Interviewer: An alanine in an alanine-rich helix sits at the center of this site on a DUF952 domain-containing protein from Tistrella. The target sequence is: MSDITDRPAQAGEDKGWIFHFAEAARWAAANPGAYRGGRLCETDGFIHCSTAGQLAETARLHLKGRDDLLLLTIDVRRLGALLRWEPSRGGQLFPHIYGPLPSVAVVRTDPLPLGPDGLHIFPAHAGADGAGA

The binder is a nanobody, and its starting sequence is: QVQLVESGGALVQPGGSLRLSCAASGFLSDKDLIRWYRQAPGKEREWVATIIFSMDTTAYEDSVKGRFTISRDDARNTVYLQMNSLKPEDTAVYYCAKGDLSYYYTESDLSWGQGTQVTVSS

Structure prediction before any mutation:
């Protein structure tokens, strides 16, 4: 009948988290609050992020074989006007951060290793939709 | 709380080398990162180098790239900063600081050592 819940922006966003694949060396070099992403992010003028459901395909298509990555978990509620949802691969909306990443928005940082099959192993909190996606 | 002690600071001539040590009072694990900072008289403290333990990833500030090398000895819970081709502008108090990779948000989240003086003078 009628939808009695407010429509969340995306399925799987109960915690309000988005994710960013960071080059570990660039993250290591940045002072808190100064991180602006990798070379692609600098060229495009925003930090490329993914929802939990977008992670596995993004890694397979664009990050094959990279063993130098961290996964940043980011709280959208701390981003304000920096956050925009814009169409990209397949017409899907992807989260983009326009500006340096506020340090208070980073929930956690995790190494993103390769498994025996050459695919990235995501931390449990990021992989709710990862299998079979 | 893990305590850090820097050592190895000295007076050296330009072109000389030093190795600084950052010894931890407890185990350093894959969750840790170590950053080196320096502060010259009258200047703000500046980042020099970082090592992320889980990935053995290192990064360096541009003015020290190719001259400084960060490394670790897990058996001794110690991180080193090898400084070669030293210049007078490298004169500073050098600090090591430890953070948790997962929860590193600000410089106040780091555990700081007391510092070791490096002086490069003829």
């Amino acid at each position: 009948m009628s939808d009695i819940t407010d429509r969340p922006a995306q399925a799987g966003e109960d915690k309000g988290w988005i994710f960013h694949f960071a080059e570990a060396a660039r993250w290591a070099a940045a002072n808190p609050g100064a991180y602006r992403g990798g070379r692609l992010c600098e060229t495009d003028g925003f930090i490329h992020c993914s929802t939990a459901g977008q992670l596995a395909e993004t890694a397979r298509l664009h990050l094959k074989g990279r063993d130098d990555l961290l996964l940043l978990t980011i709280d959208v509620r701390r981003l304000g006007a920096l956050l925009r949802w814009e169409p990209s691969r397949g017409g899907q909306l992807f989260p983009h951060i326009y500006g340096p990443l506020p340090s208070v928005a980073v929930v956690r940082t995790d190494p993103l290793p390769l498994g025996p099959d050459g695919l990235h192993i995501f931390p449990a909190h990021a992989g709710a939709d990862g299998a079979g996606a | 709380q893990v305590q850090l002690v820097e050592s190895g600071g000295a007076l050296v001539q330009p072109g000389g080398s030093l190795r600084l040590s950052c010894a931890a009072s407890g185990f350093l694990s894959d969750k840790d990162l170590i950053r080196w900072y320096r502060q010259a008289p009258g200047k703000e403290r500046e980042w020099v180098a970082t090592i992320i333990f889980s990935m053995d990833t290192t990064a360096y500030e541009d003015s020290v790239k190719g001259r400084f090398t960060i490394s670790r000895d897990d058996a001794r819970n110690t991180v080193y900063l090898q400084m070669n081709s030293l210049k007078p502008e490298d004169t500073a108090v050098y600090y090591c600081a430890k953070g948790d990779l997962s929860y590193y948000y600000t410089e106040s989240d780091l555990s700081w050592g007391q510092g070791t003086q490096v002086t490069v003078s003829s």

How does it meet that alanine?

Designer: That is target A28, numbering sequentially along each chain rather than by an antibody scheme. The binder's CDR1 and CDR2 gather around it, while CDR3 lies along the target strand containing V107 to P111. Every structure here, and every gain or loss, is computed rather than measured.

Interviewer: Which way does L101I shift predicted affinity?

Designer: Downward; affinity likely drops. Binder L101, in CDR3, rests against target L70, T109 and P111. Isoleucine adds a backbone hydrogen bond to T109 but loses P111, perhaps because branching nearer the backbone fits this nonpolar patch less well. Leucine stays.

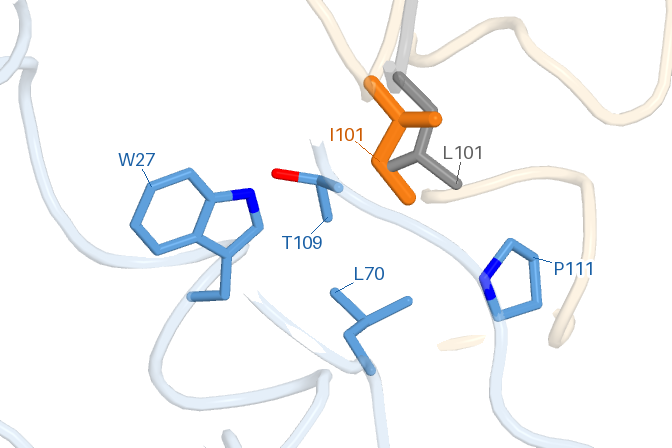
L101I beside target L70, T109 and P111, with the old side chain gray, the new one orange and target residues blue. Dashes in these pictures mark polar contacts in a single prediction; the text follows the consensus of the predictions, so the two can differ.

Interviewer: Could T57V+S102R cost the binder some of its grip?

Designer: No, the predicted grip tightens, and this becomes the working design. In CDR2, valine touches target A24 and A25 as threonine does, but is fully nonpolar. In CDR3, arginine keeps the backbone-to-backbone hydrogen bond with target T109, loses serine's side-chain bond there, and brings its positive charge near target R108. That looks unfavorable, but the mutations come together, so neither can take the credit.

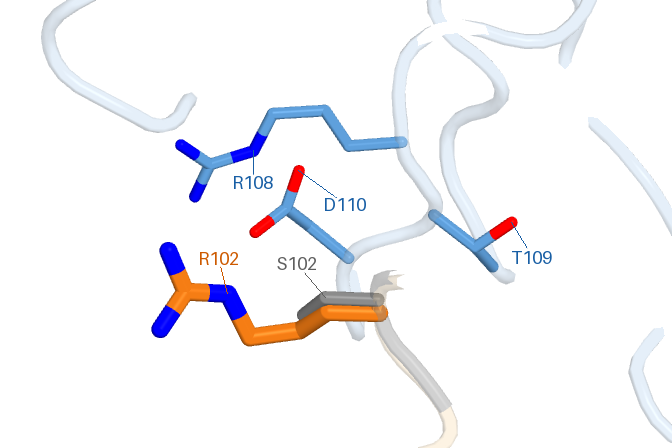
S102R beside target R108, T109 and D110.

Interviewer: Does binding rise after R102T?

Designer: Yes, it is predicted to rise. Threonine preserves the backbone pairing with target T109 and settles against R108. Removing the charge repulsion probably helps, as may threonine's preference for an extended backbone. The working design now carries V57 and T102.

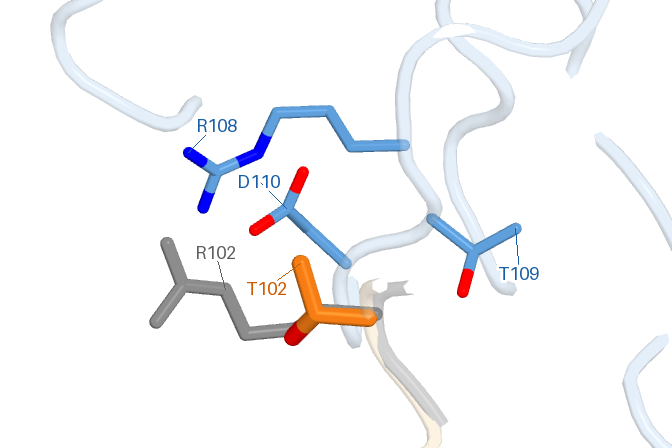
R102T beside target R108, T109 and D110.

Interviewer: Will the target be bound less tightly after T102W?

Designer: Yes, far less tightly in the prediction. Tryptophan still touches target R108, but the backbone pairing with T109 disappears, as does a contact that binder M55 makes with target P111 in the working design. The bulky ring may pry CDR3 off the strand, so T102 stays.

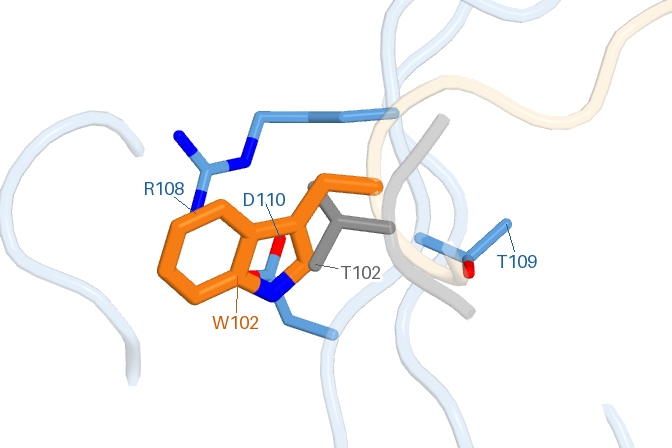
T102W beside target R108, T109 and D110.

Interviewer: Is the L101Q variant going to bind worse?

Designer: Yes, it is expected to bind much worse. Glutamine retains the backbone hydrogen bond that leucine now makes to target T109, but gives up L70 and P111. Binder M55 loses target P111 too. A polar amide seems a poor substitute on this hydrophobic patch.

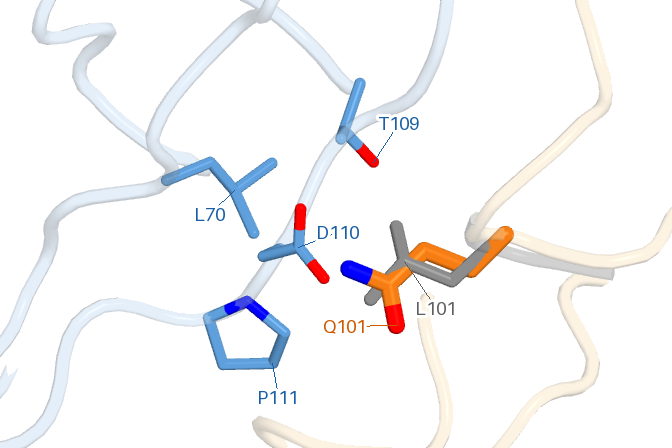
L101Q beside target L70, T109 and P111.

Interviewer: Quick check on T50K: gain, loss, or wash?

Designer: A large predicted loss. Binder T50, in CDR2, nestles against target A28 and hydrogen bonds to its backbone. The lysine variant cannot be placed reliably on the target, so its contacts are unknown. A long, charged side chain plausibly has no room so close to the helix.

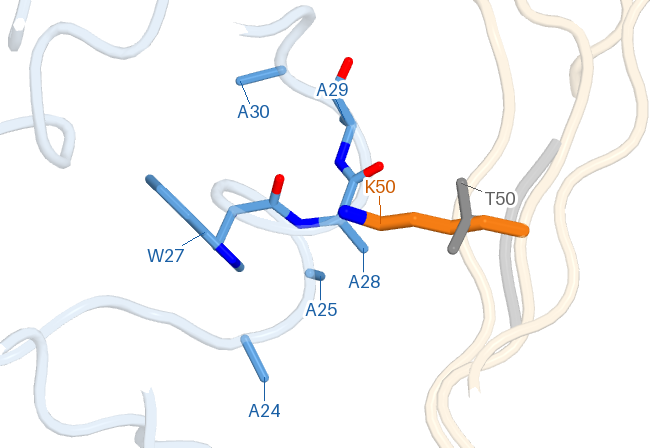
T50K laid onto the earlier design's pose, near target W27, A28 and A29.

Interviewer: In which direction does R35H+M55I move affinity?

Designer: Sharply downward, by the prediction. Binder R35, in CDR1, hydrogen bonds to the backbone of target A28, while M55, in CDR2, stretches across target A24, D68, L69, L70 and P111. Both replacements have less reach, but the modelled complex is uncertain and the blame cannot be divided. Neither is kept.

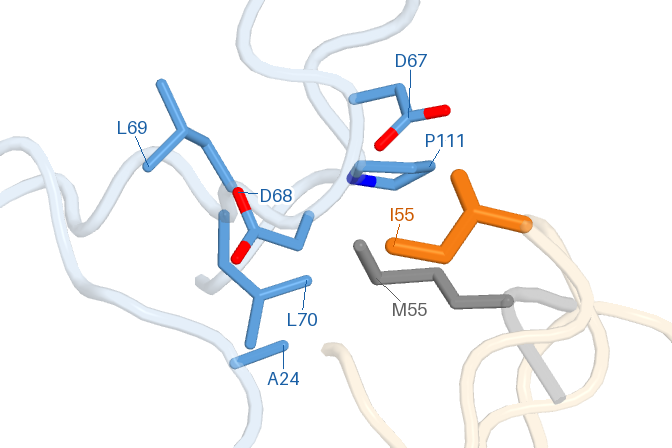
M55I beside target A24, D68, L69, L70 and P111.

Interviewer: Could A59V loosen the binder's hold?

Designer: Yes, the predicted hold loosens greatly. Binder A59, in CDR2, lies against target A28 and A29. Valine gives no trustworthy arrangement to inspect, but alanines let surfaces approach closely, and even modest extra bulk may hold them apart.

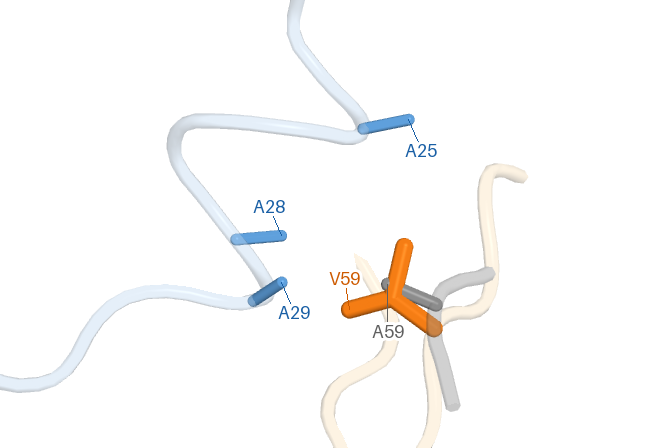
A59V beside target A25, A28 and A29.

Interviewer: Does I52W increase binding?

Designer: No, computed binding falls steeply. In the working design, I52 of CDR2 gives target A28 a compact hydrophobic partner. How the tryptophan variant would sit is unclear. Its ring is also largely nonpolar, so size or shape is the likelier problem.

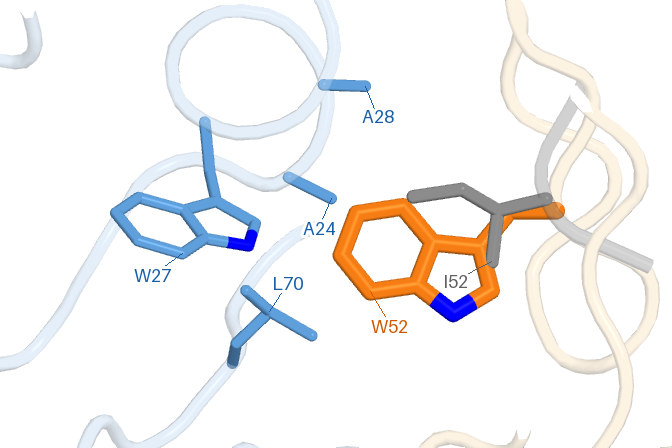
I52W beside target A24, W27, A28 and L70.

Interviewer: Is the target held less tightly after A59E?

Designer: Yes, far less tightly, as modelled. Glutamate touches target A25 in place of A28 and A29, and binder T102 loses contact with target R108. Taken with the valine result, this suggests that the position needs a very small side chain. These alanines also offer nothing to balance a charge.

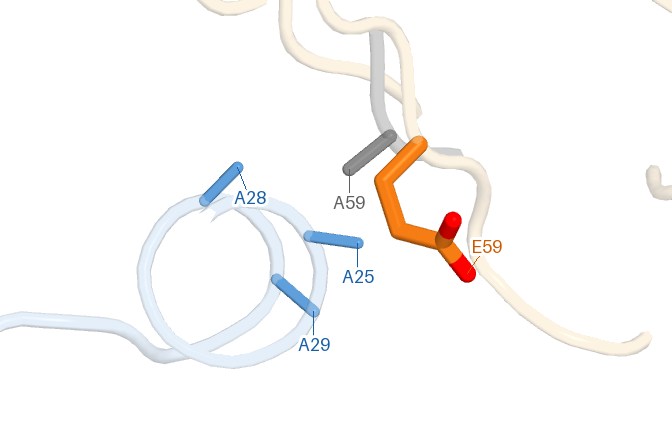
A59E beside target A25, A28 and A29.

Interviewer: Will the T50W variant bind worse?

Designer: Yes, it is predicted to be far worse, and its placement is too uncertain to read contacts from. Lysine and tryptophan differ chemically, yet both are much larger than threonine. That points to a tight space beside target A28, where threonine can offer both a methyl group and a hydroxyl.

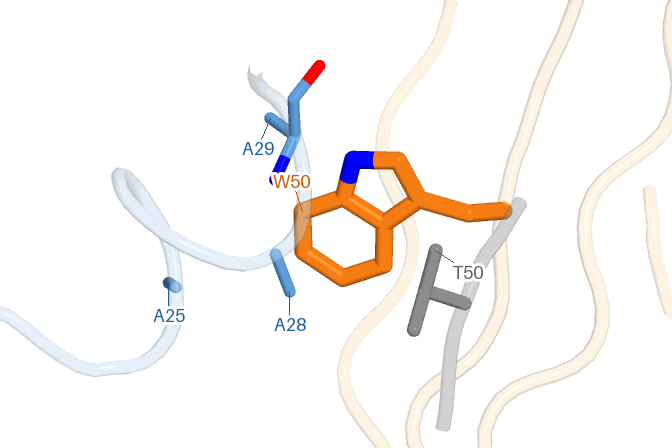
T50W beside target A25, A28 and A29.

Interviewer: And R35F: gain, loss, or wash?

Designer: A heavy computed loss. Phenylalanine cannot donate arginine's hydrogen bond to the backbone of target A28, and finds no lasting contact of its own. Binder I52 picks up target A24, but binder Y105 loses both its packing and its hydrogen bond with target V107. The disturbance appears to spread to CDR3.

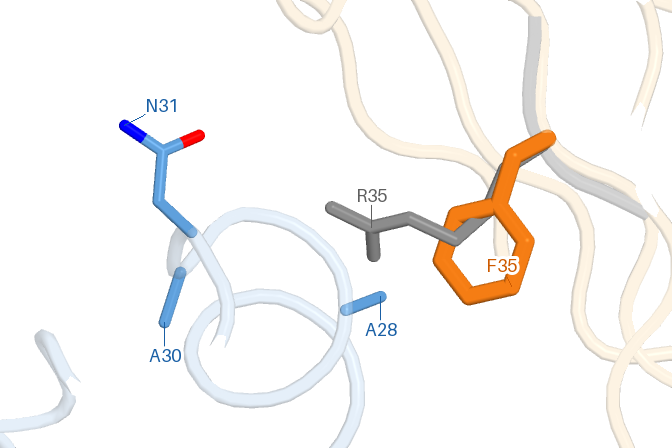
R35F beside target A28, A30 and N31.

Interviewer: Which way does Y105G shift affinity?

Designer: Downward; predicted affinity drops a long way. Binder Y105, in CDR3, covers target V106 and V107 and hydrogen bonds to the V107 backbone. Glycine makes only a backbone hydrogen bond to target S103. It probably leaves the valines uncovered and the loop more flexible. The working design is unchanged.

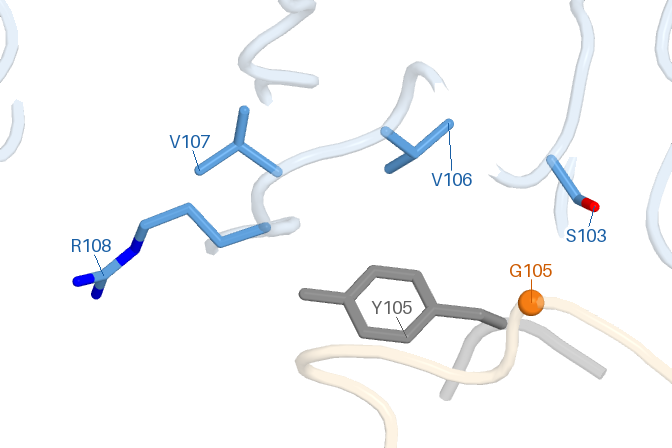
Y105G beside target S103, V106 and V107.

Interviewer: Could Y105R cost the binder some grip?

Designer: No, the modelled grip tightens, and R105 joins the working design. Like glycine, arginine bonds through its backbone to target S103 and gives up V107, but it still leans on V106. Binder T106 also gains target P32, while binder M55 loses target P111. The contrast with glycine suggests that a side chain reaching V106 matters, though these contacts do not fully explain the advantage over tyrosine.

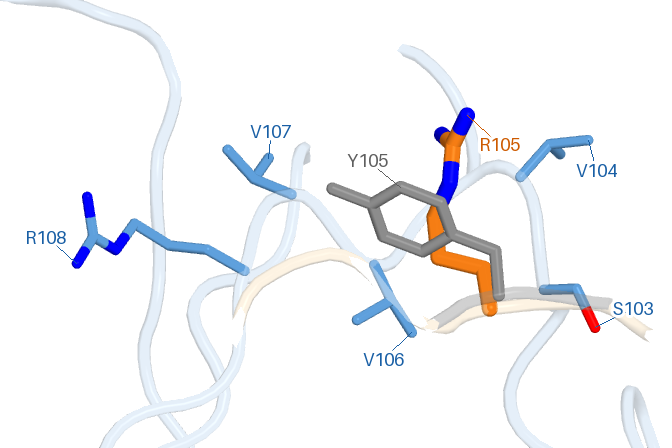
Y105R beside target S103, V106 and V107.

Interviewer: Does binding rise after R35N?

Designer: No, it is predicted to fall sharply. Binder R35 now hydrogen bonds to target N31 and the backbones of A28 and A30, whereas asparagine holds no consistent contact. Binder T50 loses its hydrogen bond to target A28, and binder I52 and A59 no longer touch that alanine. New contacts from binder M55, A59 and L101 to target P111, A25 and T109, respectively, do not compensate. Polarity without arginine's reach seems insufficient, so R35 stays.

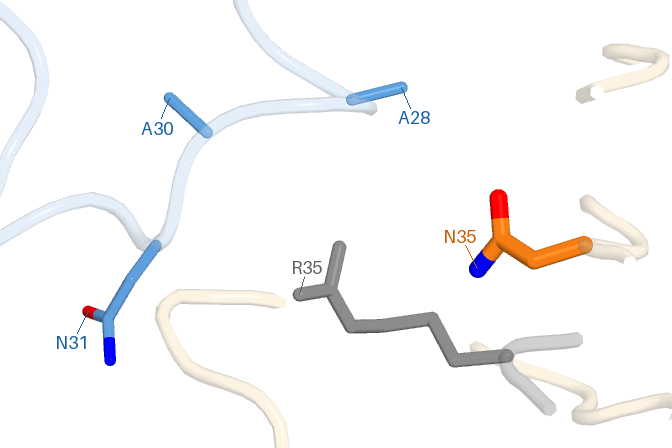
R35N beside target A28, A30 and N31.

Interviewer: Which design ranks best overall?

Designer: The one carrying T57V+S102T+Y105R, which is predicted to bind far better than the start and has a confidently modelled interface. Its sequence is: QVQLVESGGALVQPGGSLRLSCAASGFLSDKDLIRWYRQAPGKEREWVATIIFSMDVTAYEDSVKGRFTISRDDARNTVYLQMNSLKPEDTAVYYCAKGDLTYYRTESDLSWGQGTQVTVSS

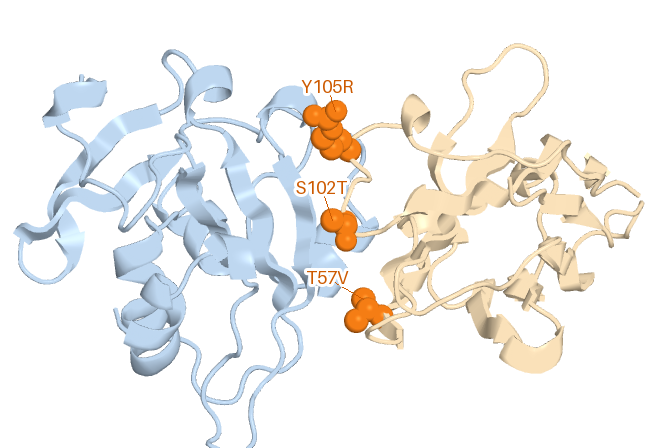
The whole final complex, with the target pale blue, the binder pale orange and the side chains changed by T57V+S102T+Y105R as orange spheres.

Interviewer: What does this target want from a binder?

Designer: Around target A28, the predictions favor a close fit with hydrogen bonds to the target's backbone. On the binder, that means a long arginine donor at 35, a small threonine at 50, a compact isoleucine at 52 and alanine at 59. Binder M55, V57 and framework W47 add nonpolar contact, although their individual contributions are not isolated.

In CDR3, the predictions favor leucine at 101 to span target L70 and P111, and threonine at 102 to lie against target R108 while pairing its backbone with T109. At 105 they favor a side chain that reaches target V106, with arginine ahead of tyrosine.

They argue against extra bulk at binder positions 50, 52 and 59, shorter replacements for R35, isoleucine or a polar amide at 101, positive charge or a large ring at 102, and removing the side chain at 105.